# Side-chain swaps in a minibinder against a bacterial putative transcriptional regulator

The binder covers a largely polar surface on its target, a putative transcriptional regulator from bacteria. Helices and their adjoining loops present lysine, arginine, glutamine and serine side chains. Beside them, strands joined by a short turn offer a nonpolar patch of phenylalanine and valine.

Target sequence: MQTLTSAQVTDLKAKLFRGFADPSRLSILNALRKGSLTVGKIVKATNLSQSNASNHLACLRDCGLVTRSQKGNFVYYQLSDERVAALLNLADELLADSAKGVYECTRYEVSETEK

Starting design, a 94-residue minibinder: NREEEQILANLRDYAKENKDFKSAEDVADDVNDLLLNIVDEVGVNERIAERVYDAFAKYYTKKQMREVFEELAKDKDLSPKVREIVEFALRRLQ

The binder's second helix supplies most of the starting interface. Its D29 and E41 form salt bridges with target K44 and R68, its D33 and D40 hydrogen bond to target T38 and S54, and its D30 and L34 rest against target F74. From the binder's first helix, N10 and Y14 meet target N73 and F74, while binder L36 and the loop residue S79 meet target Q50.

All structures and binding effects described here are computed, and none is an experimental measurement. Each step is compared with the working design, meaning the best variant so far.

## Step 1: Positions 10 and 34

Swapping N to A at position 10 and L to T at position 34 sends computed binding sharply down. In the starting design, both binder residues lie against target N73, and L34 also covers target F74. The variant cannot be placed reliably on the target. Smaller side chains plausibly leave this patch poorly covered, but their effects cannot be separated. Neither swap is kept.

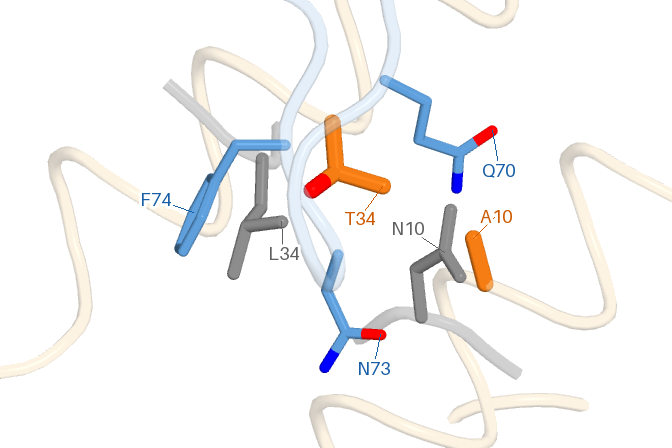
N to A at position 10 and L to T at position 34, with old side chains gray, new ones orange, and target Q70, N73 and F74 blue. Only one of the repeated predictions is pictured each time, with dashes for its possible hydrogen bonds; the discussion ignores those that don't recur across predictions.

## Step 2: Position 29

D to Y at position 29 is predicted to be very harmful. Binder D29, on the second helix, pairs its negative charge with target K44. Tyrosine is neutral and much larger, and the variant has no dependable binding position. Either the missing charge or the added bulk could be responsible. D29 stays.

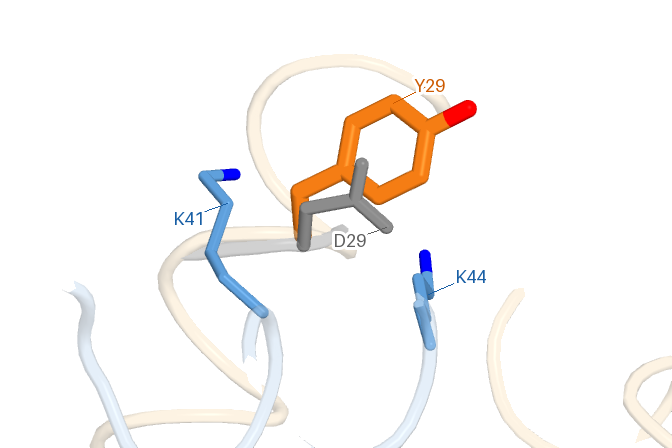
D to Y at position 29, overlaid on the earlier design's pose, near target K41 and K44.

## Step 3: Positions 33 and 34

With D to L at position 33 and L to V at position 34, the design is predicted to bind far more weakly. Binder D33 hydrogen bonds to target T38 and the backbone of target G40, which a leucine side chain cannot do. Valine shortens the reach toward target N73 and F74 and suits a helix less well. No convincing complex emerges, so either swap could be at fault, and both are dropped.

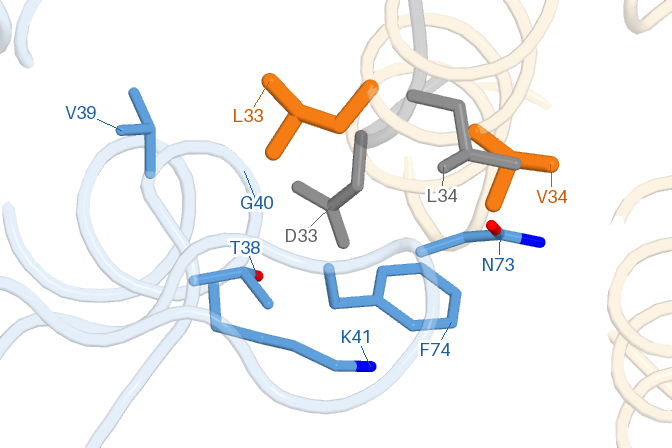
D to L at position 33 and L to V at position 34, with target T38, G40, N73 and F74.

## Step 4: Position 79

After S to H at position 79, computed binding goes up. The serine in this binder loop touches and hydrogen bonds to target Q50. Histidine gives up that bond but lies against both Q50 and S51 of the target. Binder N32 also gains a hydrogen bond to target Q50, and binder L36 reaches target V39. The broader ring may seat this end of the interface better. H79 joins the working design.

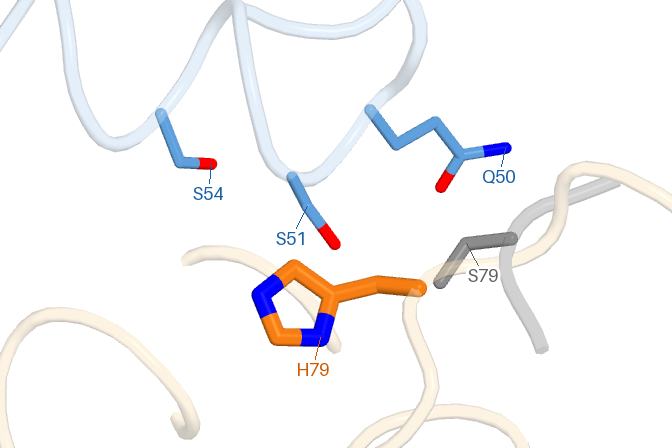
S to H at position 79, beside target Q50, S51 and S54.

## Step 5: Positions 10 and 41

Together, N to G at position 10 and E to D at position 41 are predicted to be harmful. Glycine only grazes target N73. Binder E41 forms salt bridges with target R61 and R68 in the working design, whereas the shorter aspartate reaches only R68. Hydrogen bonds from binder E17 to target N73 and from binder N37 to target R68 also disappear. Lost reach at either position could explain the decline, and neither swap is retained.

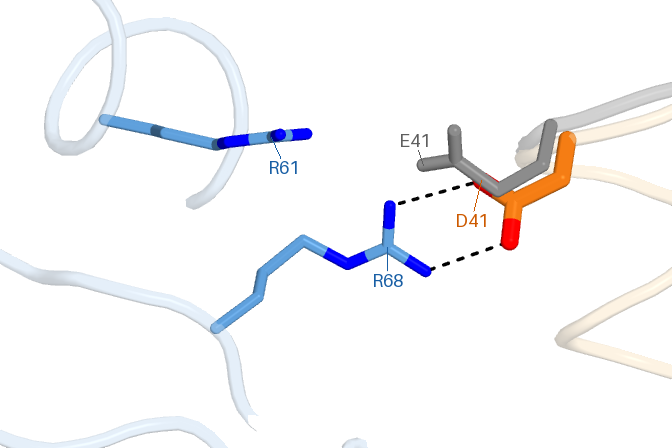
E to D at position 41, with target R61 and R68.

## Step 6: Positions 14 and 36

This step pairs Y to N at position 14 with L to Y at position 36, and computed binding goes down. Binder N14 scarcely reaches target F74, where the aromatic ring used to rest. Binder Y36 keeps leucine's contacts with target V39 and Q50 and adds a hydrogen bond to target S54. Among other shifts, binder D40 gains a salt bridge to target R68, while binder E41 loses its bridge to target R61. The gains apparently fail to offset the losses, and the pair is set aside.

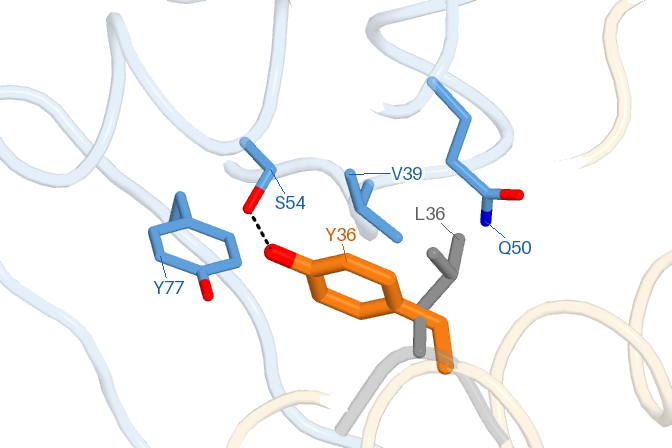
L to Y at position 36, among target V39, Q50, S54 and Y77.

## Step 7: Position 17

E to Q at position 17 is predicted to be harmless, with binding about level. This first-helix residue loses its hydrogen bond to target N73, but the backbone of binder N10 bonds to that asparagine instead, and binder Y14 moves against it. These neighbors may compensate. The working design keeps E17.

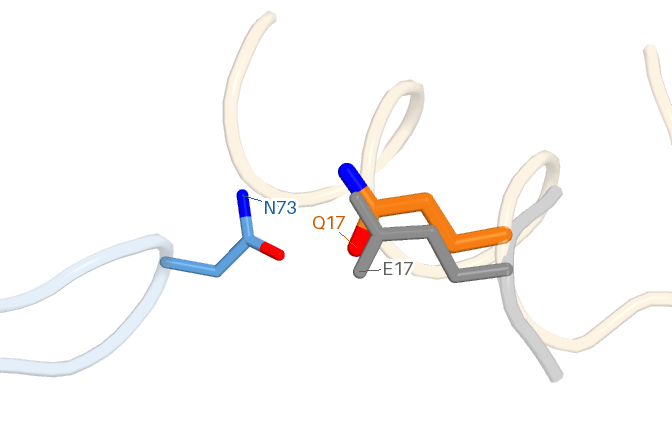
E to Q at position 17, next to target N73.

## Step 8: Positions 77 and 79

A variant carrying D to F at position 77 and H to R at position 79 is predicted to bind much more weakly. Beforehand, binder D77 just brushes target Q50, and binder H79 lies on target Q50 and S51. Afterward, the binder's placement is too uncertain to read contacts from. The loop becomes bulkier and more positive, which may sit poorly with this surface, though neither swap is tested alone. Both are discarded.

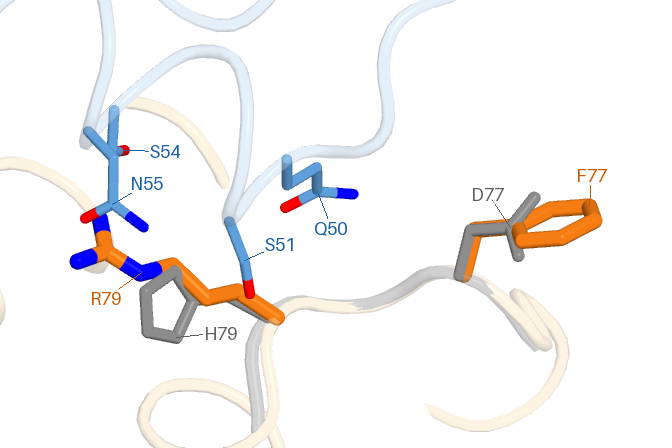
D to F at position 77 and H to R at position 79, overlaid on the earlier design's pose, with target Q50, S51, S54 and N55.

## Step 9: Position 13

With D to G at position 13, computed binding goes up by a large margin. Old and new residues alike, on the first helix, hardly touch target N73, so direct contacts do not explain the result. Binder N10 gains a hydrogen bond to target Q70 and binder Y14 meets target N73, while binder D33, L34 and N37 lose contact with target F74, N73 and R68, respectively. Removing the side chain may let the helix settle differently. G13 is carried forward.

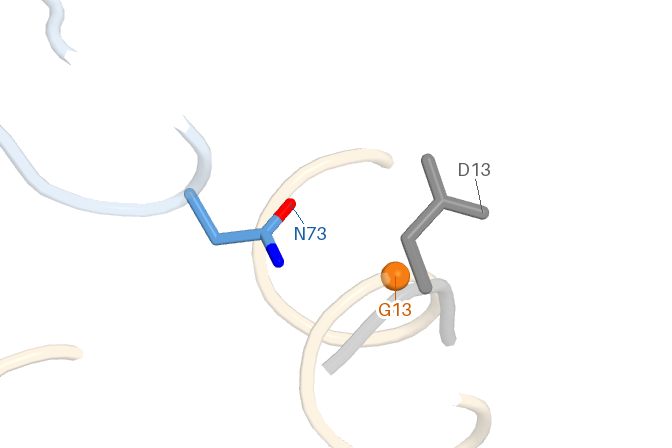
D to G at position 13, near target N73.

## Step 10: Position 37

Swapping N to L at position 37 is predicted to do substantial harm. Binder N37, on the second helix, rests against target V75. Leucine might seem a natural partner for valine, yet the variant finds no well-defined bound arrangement. Target R68 is also close, so the site may favor a flat, polar amide over a branched hydrocarbon. N37 remains.

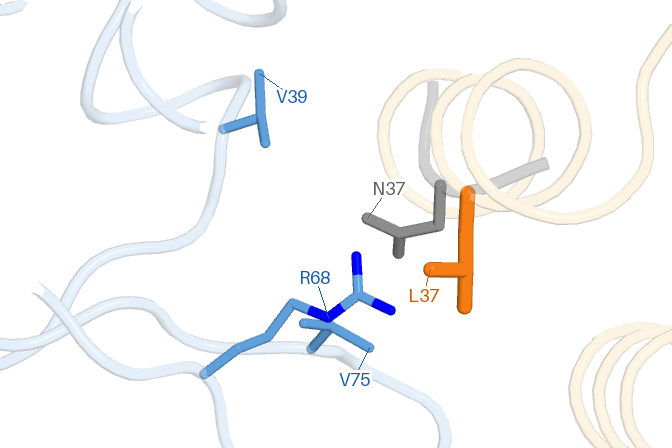
N to L at position 37, with target V39, R68 and V75.

## Step 11: Position 41

E to G at position 41 takes computed binding steeply down. Binder E41 bridges to target R61 and R68, whereas glycine makes no lasting contact with the target. Losing the charge pairing is the likely cause, and glycine may also loosen the end of the second helix. The swap is rejected.

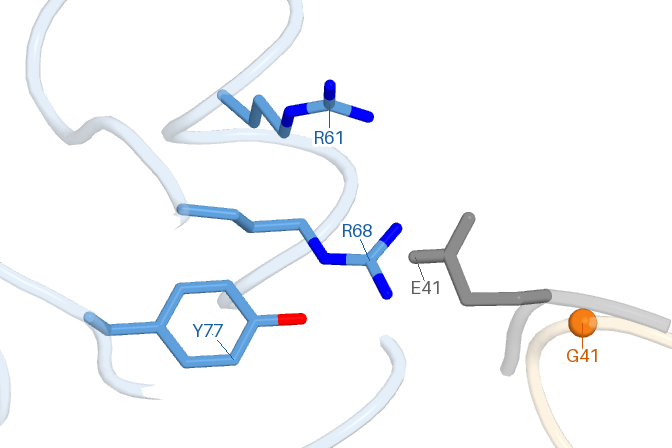
E to G at position 41, with target R61, R68 and Y77.

## Step 12: Position 79

Given H to E at position 79, the binder is predicted to bind far more weakly. In the working design, H79 lies against target Q50 and S51 and bonds to Q50 through its backbone. Glutamate retains only the packing with Q50. Farther away, binder E41 loses its bridge to target R61, although binder D33 regains target F74. As in step 4, the ring appears to fit this spot particularly well, and H79 stays.

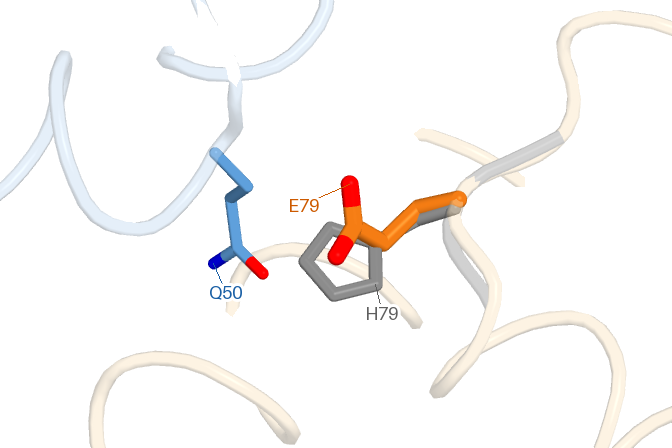
H to E at position 79, with the old binder overlaid on the new pose, beside target Q50.

## Step 13: Position 36

L to T at position 36 is predicted to be strongly harmful. Binder L36 nestles against target V39 and Q50. Threonine still touches the valine but trades packing against the glutamine for a hydrogen bond, and binder D75 loses its own bond to target Q50. A new polar contact seems a poor substitute for leucine's larger nonpolar surface. L36 is retained.

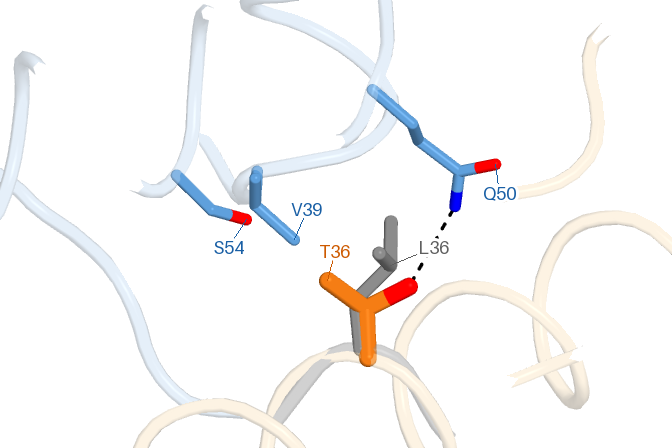
L to T at position 36, with target V39, Q50 and S54.

## Step 14: Position 10

Following N to M at position 10, computed binding goes down. Binder N10 hydrogen bonds to target Q70 and leans on target N73; methionine touches both without that bond. Binder Q6 bonds to target Q70 instead, and binder D33 gains contacts with target V39 and F74, so the contacts only partly explain the decline. A compact amide may simply fit best, and the working design keeps it.

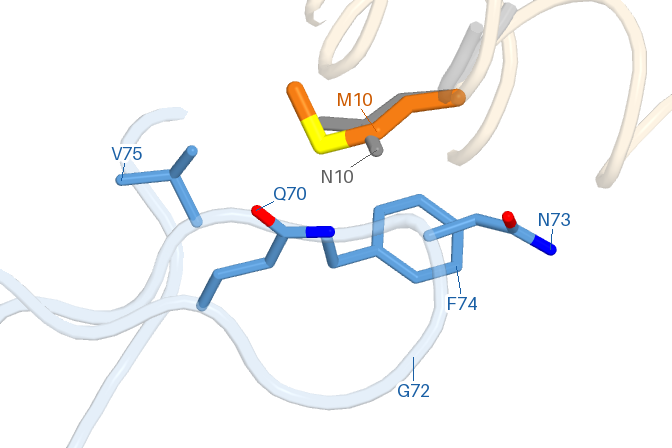
N to M at position 10, near target Q70, N73 and F74.

## Step 15: Position 75

D to Q at position 75 leaves computed binding essentially unchanged. Either residue in this binder loop hydrogen bonds to target Q50, which suggests that a negative charge is unnecessary here. With no clear gain, D75 stays.

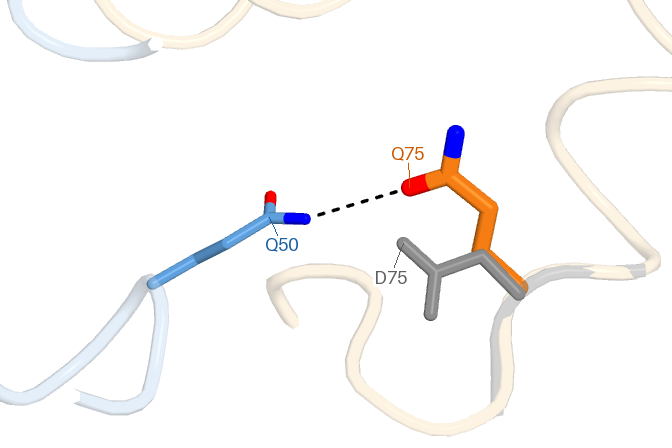
D to Q at position 75, beside target Q50.

## Step 16: Position 34

With L to S at position 34, the design is predicted to bind much more weakly. Binder L34 sits against the ring of target F74, and the serine variant yields no trustworthy complex. This lone swap suggests a need for a sizable nonpolar side chain, consistent with the paired swaps to threonine and valine in steps 1 and 3. L34 is kept.

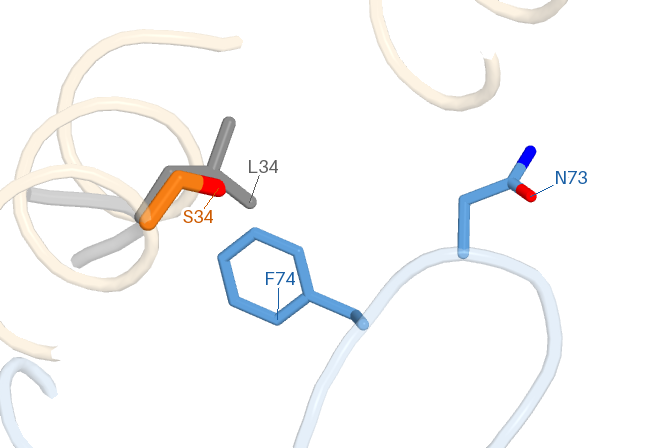
L to S at position 34, with target N73 and F74.

## Step 17: Positions 7 and 26

Combining I to L at position 7 with D to S at position 26 gives a design predicted to bind more tightly. On the first helix, binder I7 has no persistent target contact, and leucine only skims target R68 and V75. Position 26, on the second helix, makes no stable contact in either form. Binder D40 now packs against target S54, while binder Y14 leaves target N73. The benefit may be indirect and cannot be assigned to either swap. Both are kept.

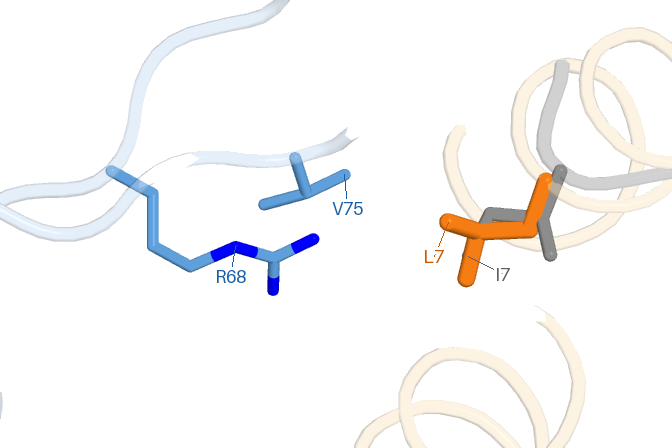
I to L at position 7, near target R68 and V75.

## The final design

The best design overall comes from step 17. It carries I to L at position 7, D to G at position 13, D to S at position 26 and S to H at position 79. It is predicted to bind far more tightly than the start, and its interface is modelled with confidence.

Final sequence: NREEEQLLANLRGYAKENKDFKSAESVADDVNDLLLNIVDEVGVNERIAERVYDAFAKYYTKKQMREVFEELAKDKDLHPKVREIVEFALRRLQ

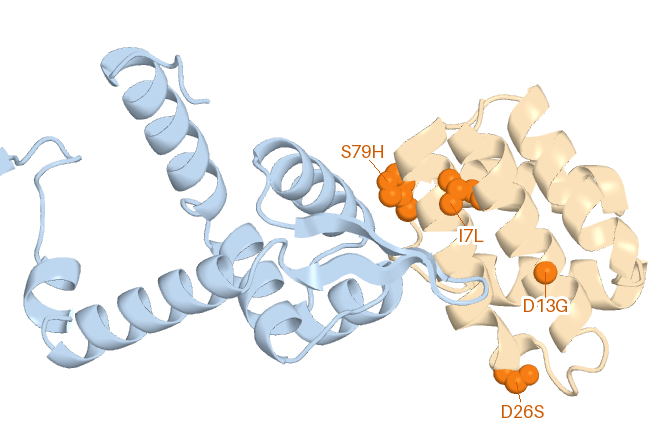
The whole final complex, with the target pale blue, the binder pale orange and side chains that differ from the start as orange spheres.

## What this target wants from a binder

The predictions favor a second helix that meets the target's positive charges with acidic side chains: binder D29 for target K44, and the longer E41 for target R61 and R68. Between them, they favor leucines at binder positions 34 and 36, against target F74 and V39, and asparagine at position 37. Binder D33 and D40 supply hydrogen bonds to target T38 and S54, though neither is tested alone.

On the flanks, the predictions prefer binder N10 near target Q70 and N73, glycine over aspartate at binder position 13, and binder H79 against target Q50 and S51. Binder Y14 adds aromatic packing on target F74, and binder positions 17 and 75 tolerate glutamine.

The swaps to avoid, by these predictions, remove the charge at binder position 29 or 41, shrink the leucines at 34 or 36, make the asparagines at 10 or 37 nonpolar, or put an acid at 79.